# Designing an antibody Fv against a YggL family protein

The target is a YggL family protein from Betaproteobacteria.

Target sequence: MPLPANKQRSRRQRKKMHIGEFQELGFEYEVTPAAELAPQEQEVLMEKFLEEIILPRGLMLGGWLNDGFVSAFPRGSATEEDRQAVEAWLKAHVNGAQVKLSALKDAWYVED

Starting heavy and light chains, each numbered sequentially: VH: QVQLQESGPGLVKPSETLSLTCTVSGFTSKLVEYHWVRQAPGKGLEWLGVINLEGDAAYNTPFTSRLTISVDTSKNQFSLKLSSVTAADTAVYYCARYKLRAADHWGQGTLVTVSS VL: EIVLTQSPDFQSVTPKEKVTITCRASQSVLNSLHWYQQKPDQSPKLLIKHASTLASGIPSRFSGSGSGTDFTLTINSLEAEDAATYYCQQSLRFPVTFGQGTKLEIK

All structures and binding effects here are computed predictions that would need testing in the laboratory.

## Heavy CDR3 and the CDR1 loops

Is heavy R101Q expected to increase the affinity of the starting design, our first parent?

Result: No; a large decrease is expected. Heavy R101 only grazes target M60 and L61, yet with glutamine the Fv cannot be placed reliably on the target. Such light contact does not explain the loss.

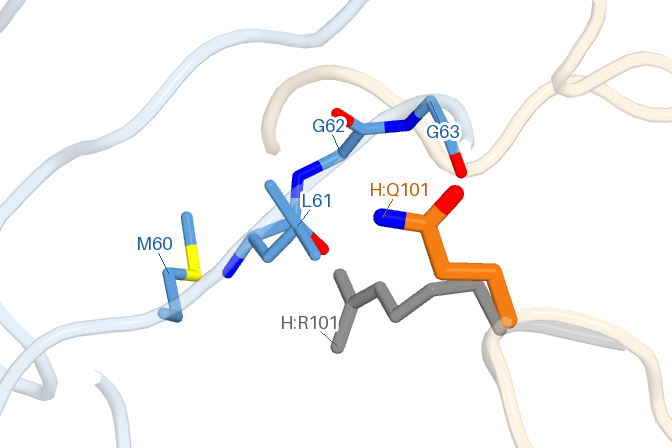
Heavy R101Q laid onto the parent's pose near target M60 to G63, with the old side chain gray, the new one orange and the target blue. Here and below, any dashes link polar atoms that lie close in one sampled model; the description keeps to bonds found in a majority of the models.

Briefly: what does light L30F do to binding?

Result: Essentially nothing is predicted to change, so the parent stays. Leucine and phenylalanine both rest on target strand residues D67 and G68. Contacts appear elsewhere, including a hydrogen bond from heavy R101 to the target L61 backbone, without a net benefit.

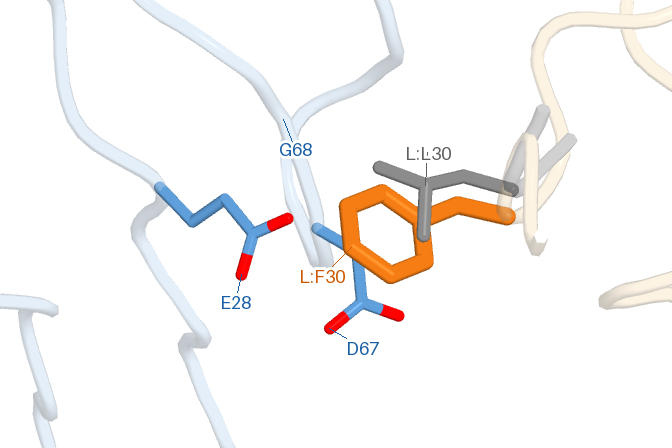
Light L30F beside target E28, D67 and G68.

Claim: heavy R101Q + light L30F binds better than the parent. Agree or disagree?

Result: Disagree; it is predicted to bind far worse. No convincing bound arrangement emerges, so the ring at light 30 does not rescue the glutamine.

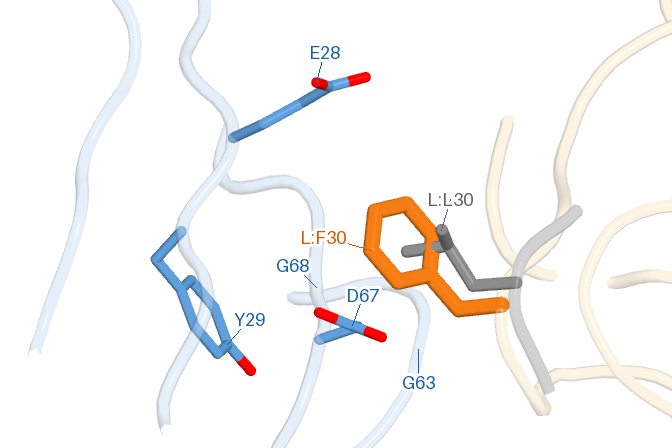
Light L30F laid onto the parent's pose near target E28, D67 and G68.

What happens to affinity when heavy E33F + light L30F is introduced?

Result: Predicted affinity rises, and this design becomes the parent. Heavy E33 has no stable partner on the target, whereas F33 lies against target M60 and F73. Light F30 also reaches target E28. Since light L30F alone is neutral, the gain points to heavy E33F, at least in this pairing. A ring probably suits that nonpolar patch better than a carboxylate, which is costly to bury.

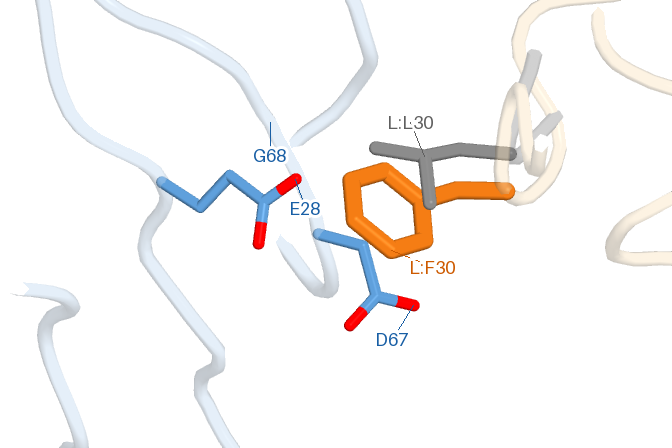
Light L30F with target E28, D67 and G68.

## Light CDR3

Does light R93D strengthen or weaken the complex?

Result: It greatly weakens the modelled complex. Light R93 lies against target F69 and A107 and hydrogen-bonds to the backbone of target D106 and A107. With aspartate, the Fv finds no dependable position, perhaps because a short acid lacks arginine's reach and hydrogen-bond donors.

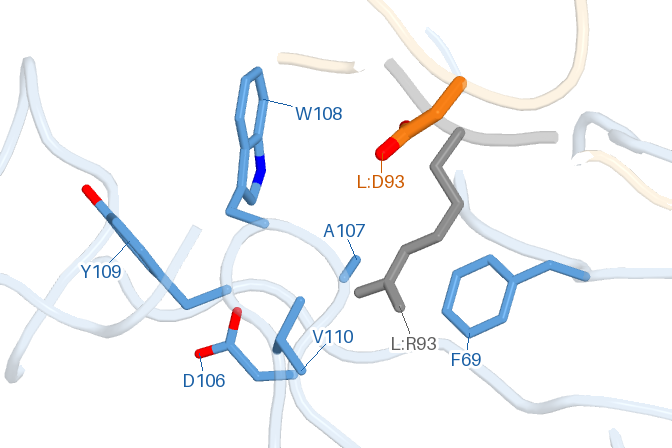
Light R93D near target F69, D106 and A107.

Is light R93S expected to increase affinity?

Result: No; a large decrease is expected. Serine merely brushes target A107, while light L92 loses target G68 and light F94 loses target W108. Serine is uncharged, so aspartate's negative charge is unlikely to be the whole problem at this position.

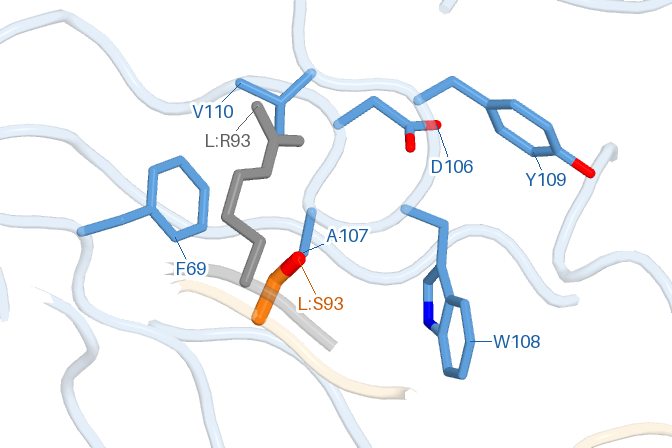
Light R93S near target F69, A107 and W108.

## The heavy loops and their light-chain neighbours

Briefly: how does heavy L100M affect binding?

Result: It impairs predicted binding. In CDR3, heavy L100 rests on target W64. Methionine keeps that contact and adds target helix residues M46, E47 and L50. More contact need not help: one possible cost is holding a more flexible side chain still.

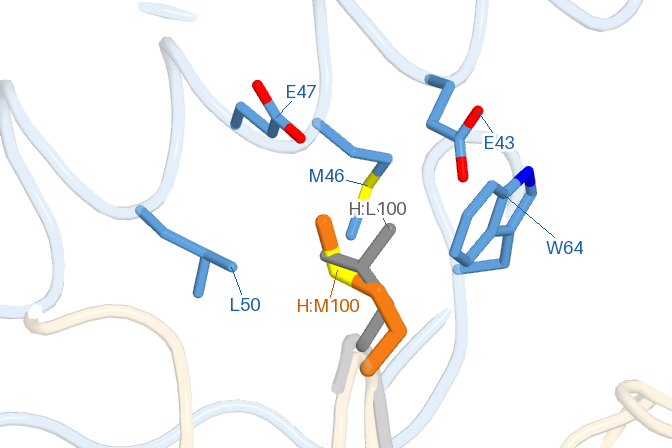
Heavy L100M among target M46, E47, L50 and W64.

Claim: heavy A58F + light F30L is a better binder than the parent. Agree or disagree?

Result: Disagree; computed binding is far worse. In the parent, heavy A58 in CDR2 touches target F73, and light F30 covers target E28, D67 and G68. The new design has no trustworthy placement. A ring may crowd the space alanine occupies, but neither replacement is tested alone in this parent.

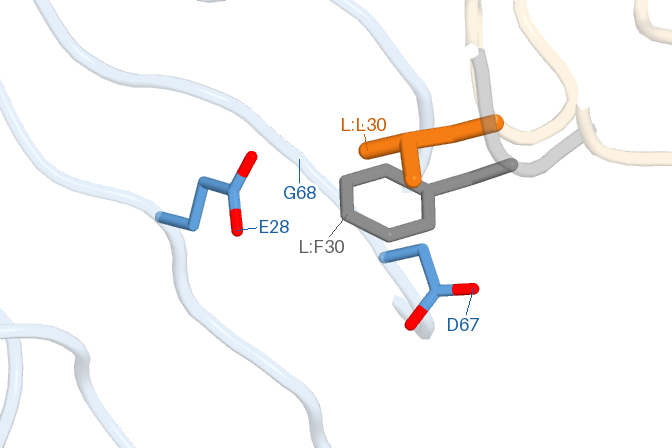
Light F30L beside target E28, D67 and G68.

What happens to affinity with heavy D56Y?

Result: Predicted affinity falls sharply. At this CDR2 position, aspartate and tyrosine both sit against target loop residues F73 and P74, so the contacts leave the drop unexplained. An aromatic neighbour on the target does not guarantee that another ring will help.

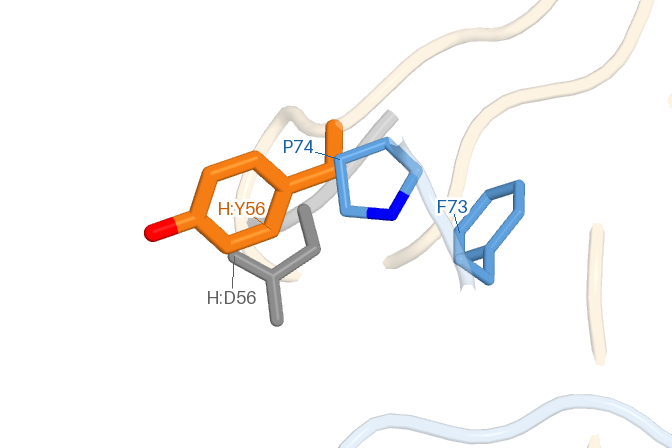
Heavy D56Y beside target F73 and P74.

Does light L92V strengthen or weaken the complex?

Result: It is predicted to do neither, and leucine stays. Light L92 fits against target G62, G68 and F69, while the shorter valine only skims target G62, G63 and F69. Heavy F33 loses target M60 and heavy A58 loses target F73, but a new salt bridge between light R93 and target E28 may compensate.

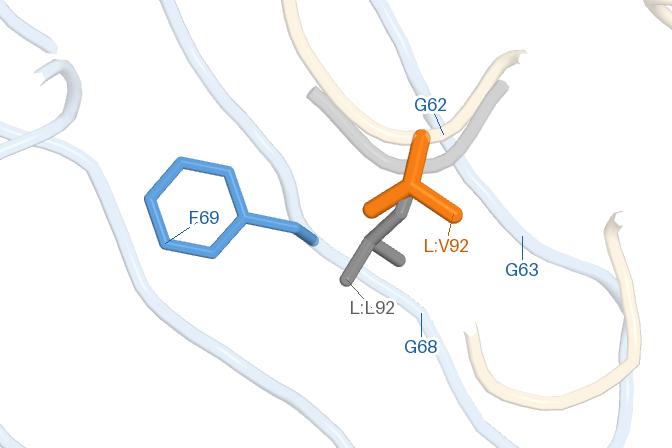
Light L92V near target G62, G63, G68 and F69.

Is heavy L31R + F33V expected to increase affinity?

Result: No; a large decrease is expected. Heavy L31 lies along target helix residues E47, L50 and E51, and heavy F33 covers target M60 and F73. Although the acidic helix might seem to invite arginine, no reliable complex emerges. Lost nonpolar packing at either position could be responsible.

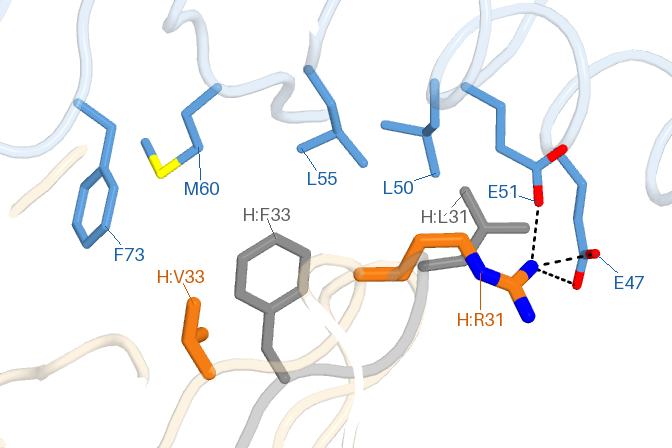
Heavy L31R + F33V near target E47, L50, E51, M60 and F73.

## The two CDR3 loops

Briefly: what does light R93Y do to binding?

Result: It severely impairs predicted binding. Arginine's contacts with target F69, D106 and A107 give way to an uncertain placement of the whole Fv. Acidic, small and aromatic replacements all fare badly, suggesting that the site needs arginine's combination of length, positive charge and hydrogen bonding.

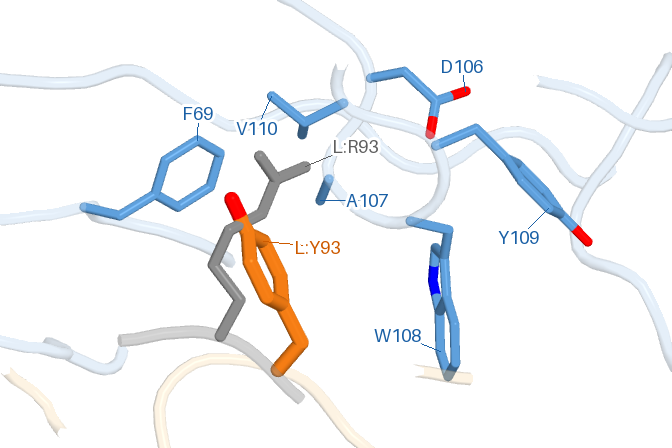
Light R93Y near target F69, D106 and A107.

Claim: heavy R101Q improves on the present parent, which carries heavy F33 and light F30. Agree or disagree?

Result: Agree; it is predicted to bind far better and becomes the parent. Heavy R101 touches target L61 and hydrogen-bonds to its backbone. Glutamine instead settles against target G62 and bonds to the backbone of target G63. Glycines leave the main chain accessible, which suits a neutral amide.

The earlier heavy R101Q + light L30F design fares very poorly and differs from this one only at heavy 33. Perhaps arginine balances the charge of heavy E33 and becomes dispensable once that acid is gone. Whatever the mechanism, a replacement's effect can reverse with its surroundings.

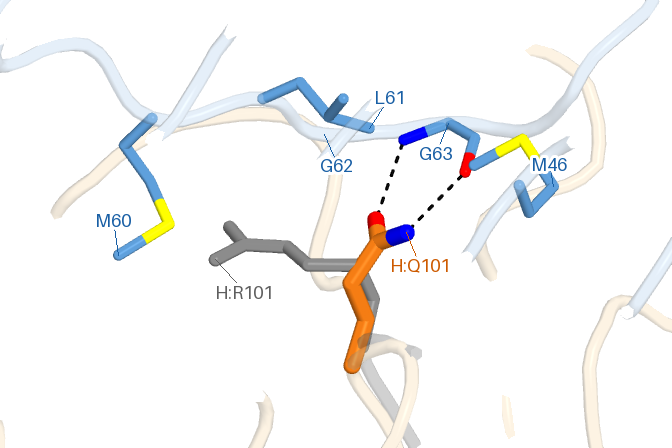
Heavy R101Q beside target L61, G62 and G63.

## Across the heavy and light contact surfaces

What happens to affinity when heavy L31F + A57K is introduced?

Result: Computed affinity falls steeply. Heavy L31 touches target E47 and E51, whereas phenylalanine meets target E51 and L55. Heavy 57 makes only glancing contact around target F73 and P74 as either residue. Heavy Q101 trades its backbone bond at target G63 for one at L61, heavy N52 loses target F73, and light L92 loses target G62. The interface may be shifting, though neither replacement can be singled out.

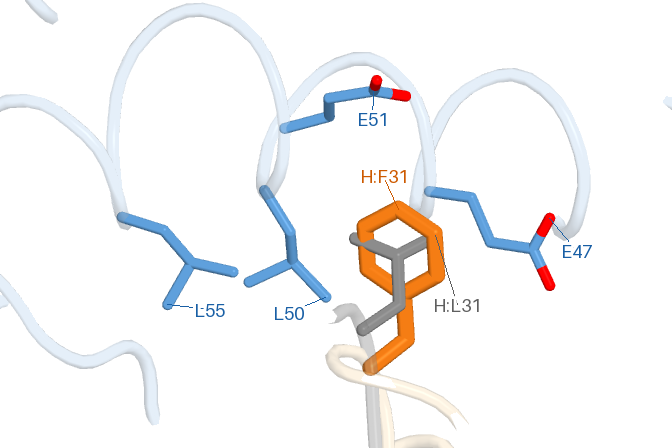
Heavy L31F beside target E47, L50, E51 and L55.

Does light P95N strengthen or weaken the complex?

Result: It strengthens the modelled complex, and this design becomes the parent. Both residues rest on target W108, so the differences lie elsewhere. Light L92 exchanges its packing against target G62 and G68 for a backbone-to-backbone hydrogen bond with G62. Light F30 gains target F69 and light N31 gains target G63, while heavy A58 loses target F73. Proline restricts the backbone, so removing it may let light CDR3 settle more favorably.

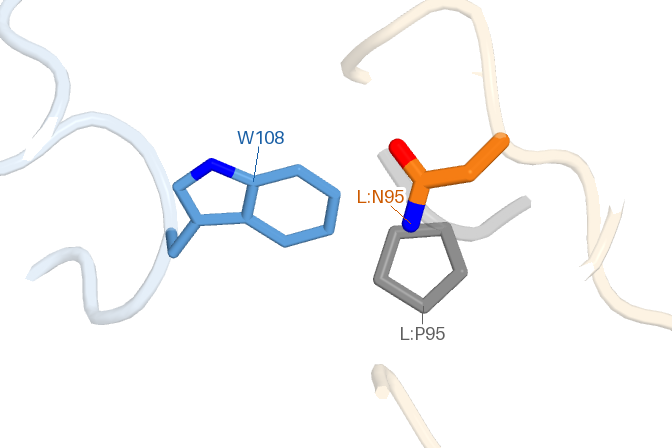
Light P95N beside target W108.

Is light S28D expected to increase affinity?

Result: No; little change is expected, and serine stays. Light S28 in CDR1 has no lasting contact with the target. Aspartate sits near the like charge of target D112, but water may screen the repulsion at this edge.

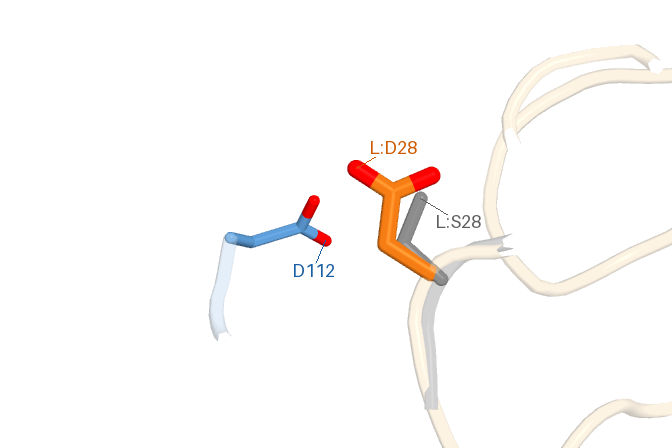
Light S28D near target D112.

Briefly: how does heavy L100H + light S32L affect binding?

Result: It greatly impairs predicted binding. Heavy L100 touches target E43, E47 and W64, but histidine keeps only W64. Leucine at light 32 rests on target G62 and G63 but cannot supply serine's hydrogen bond to the G63 backbone. Heavy F33 loses target L55 and light F30 loses target D67 and G68, although heavy Q101 gains a bond to the target L61 backbone. Either replacement, or both, may cause the decline.

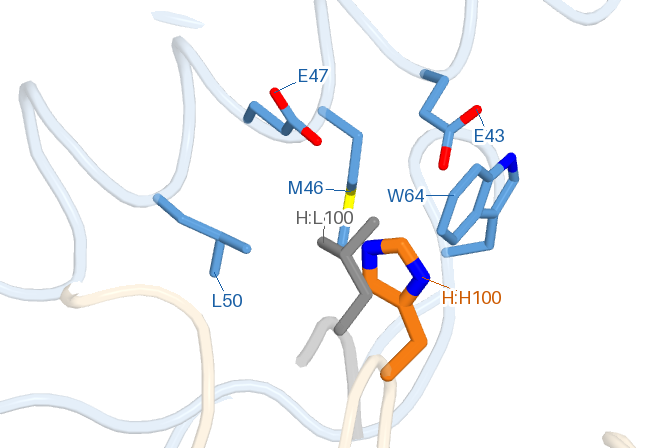
Heavy L100H near target E43, E47 and W64.

## What the target wants from a binder

The best design carries heavy E33F + R101Q and light L30F + P95N. It is predicted to bind far better than the start, with a confidently modelled interface.

Final sequences: VH: QVQLQESGPGLVKPSETLSLTCTVSGFTSKLVFYHWVRQAPGKGLEWLGVINLEGDAAYNTPFTSRLTISVDTSKNQFSLKLSSVTAADTAVYYCARYKLQAADHWGQGTLVTVSS VL: EIVLTQSPDFQSVTPKEKVTITCRASQSVFNSLHWYQQKPDQSPKLLIKHASTLASGIPSRFSGSGSGTDFTLTINSLEAEDAATYYCQQSLRFNVTFGQGTKLEIK

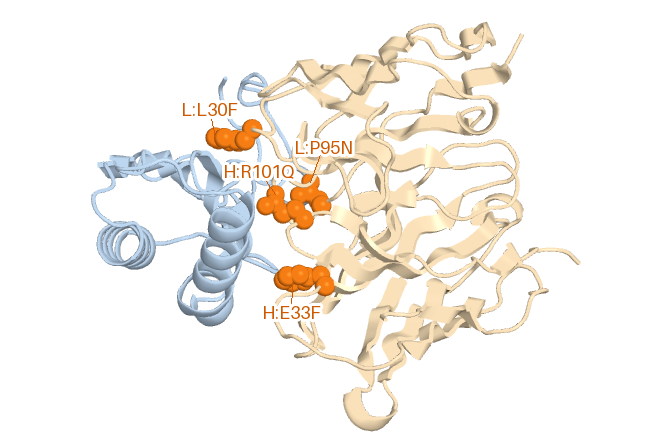
The whole final complex, with the target pale blue, the binder pale orange and side chains that differ from the start as orange spheres.

The predictions favor aromatic cover for target M60 and F73, supplied by heavy F33 and light F94. Along the target helix and nearby W64, they favor keeping leucines at heavy 31 and 100, alongside the salt bridge from heavy K99 to target E47.

At target G62 and G63, the favored design bonds to the backbone through heavy Q101, light S32 and the main chain of light L92. Glutamine at heavy 101 helps only in the background containing heavy F33. Asparagine is preferred to proline at light 95. Light 93 favors arginine over every alternative tried; in the final model it forms a salt bridge with target E24 and a hydrogen bond with target S71.

Light 28, 30 and 92 tolerate the single replacements tried. The predictions argue against methionine at heavy 100, tyrosine at heavy 56, and heavy Q101 alongside heavy E33. They also caution against larger residues at heavy 31, 57 and 58, valine at heavy 33, histidine at heavy 100 and leucine at light 32, although that evidence comes only from paired replacements.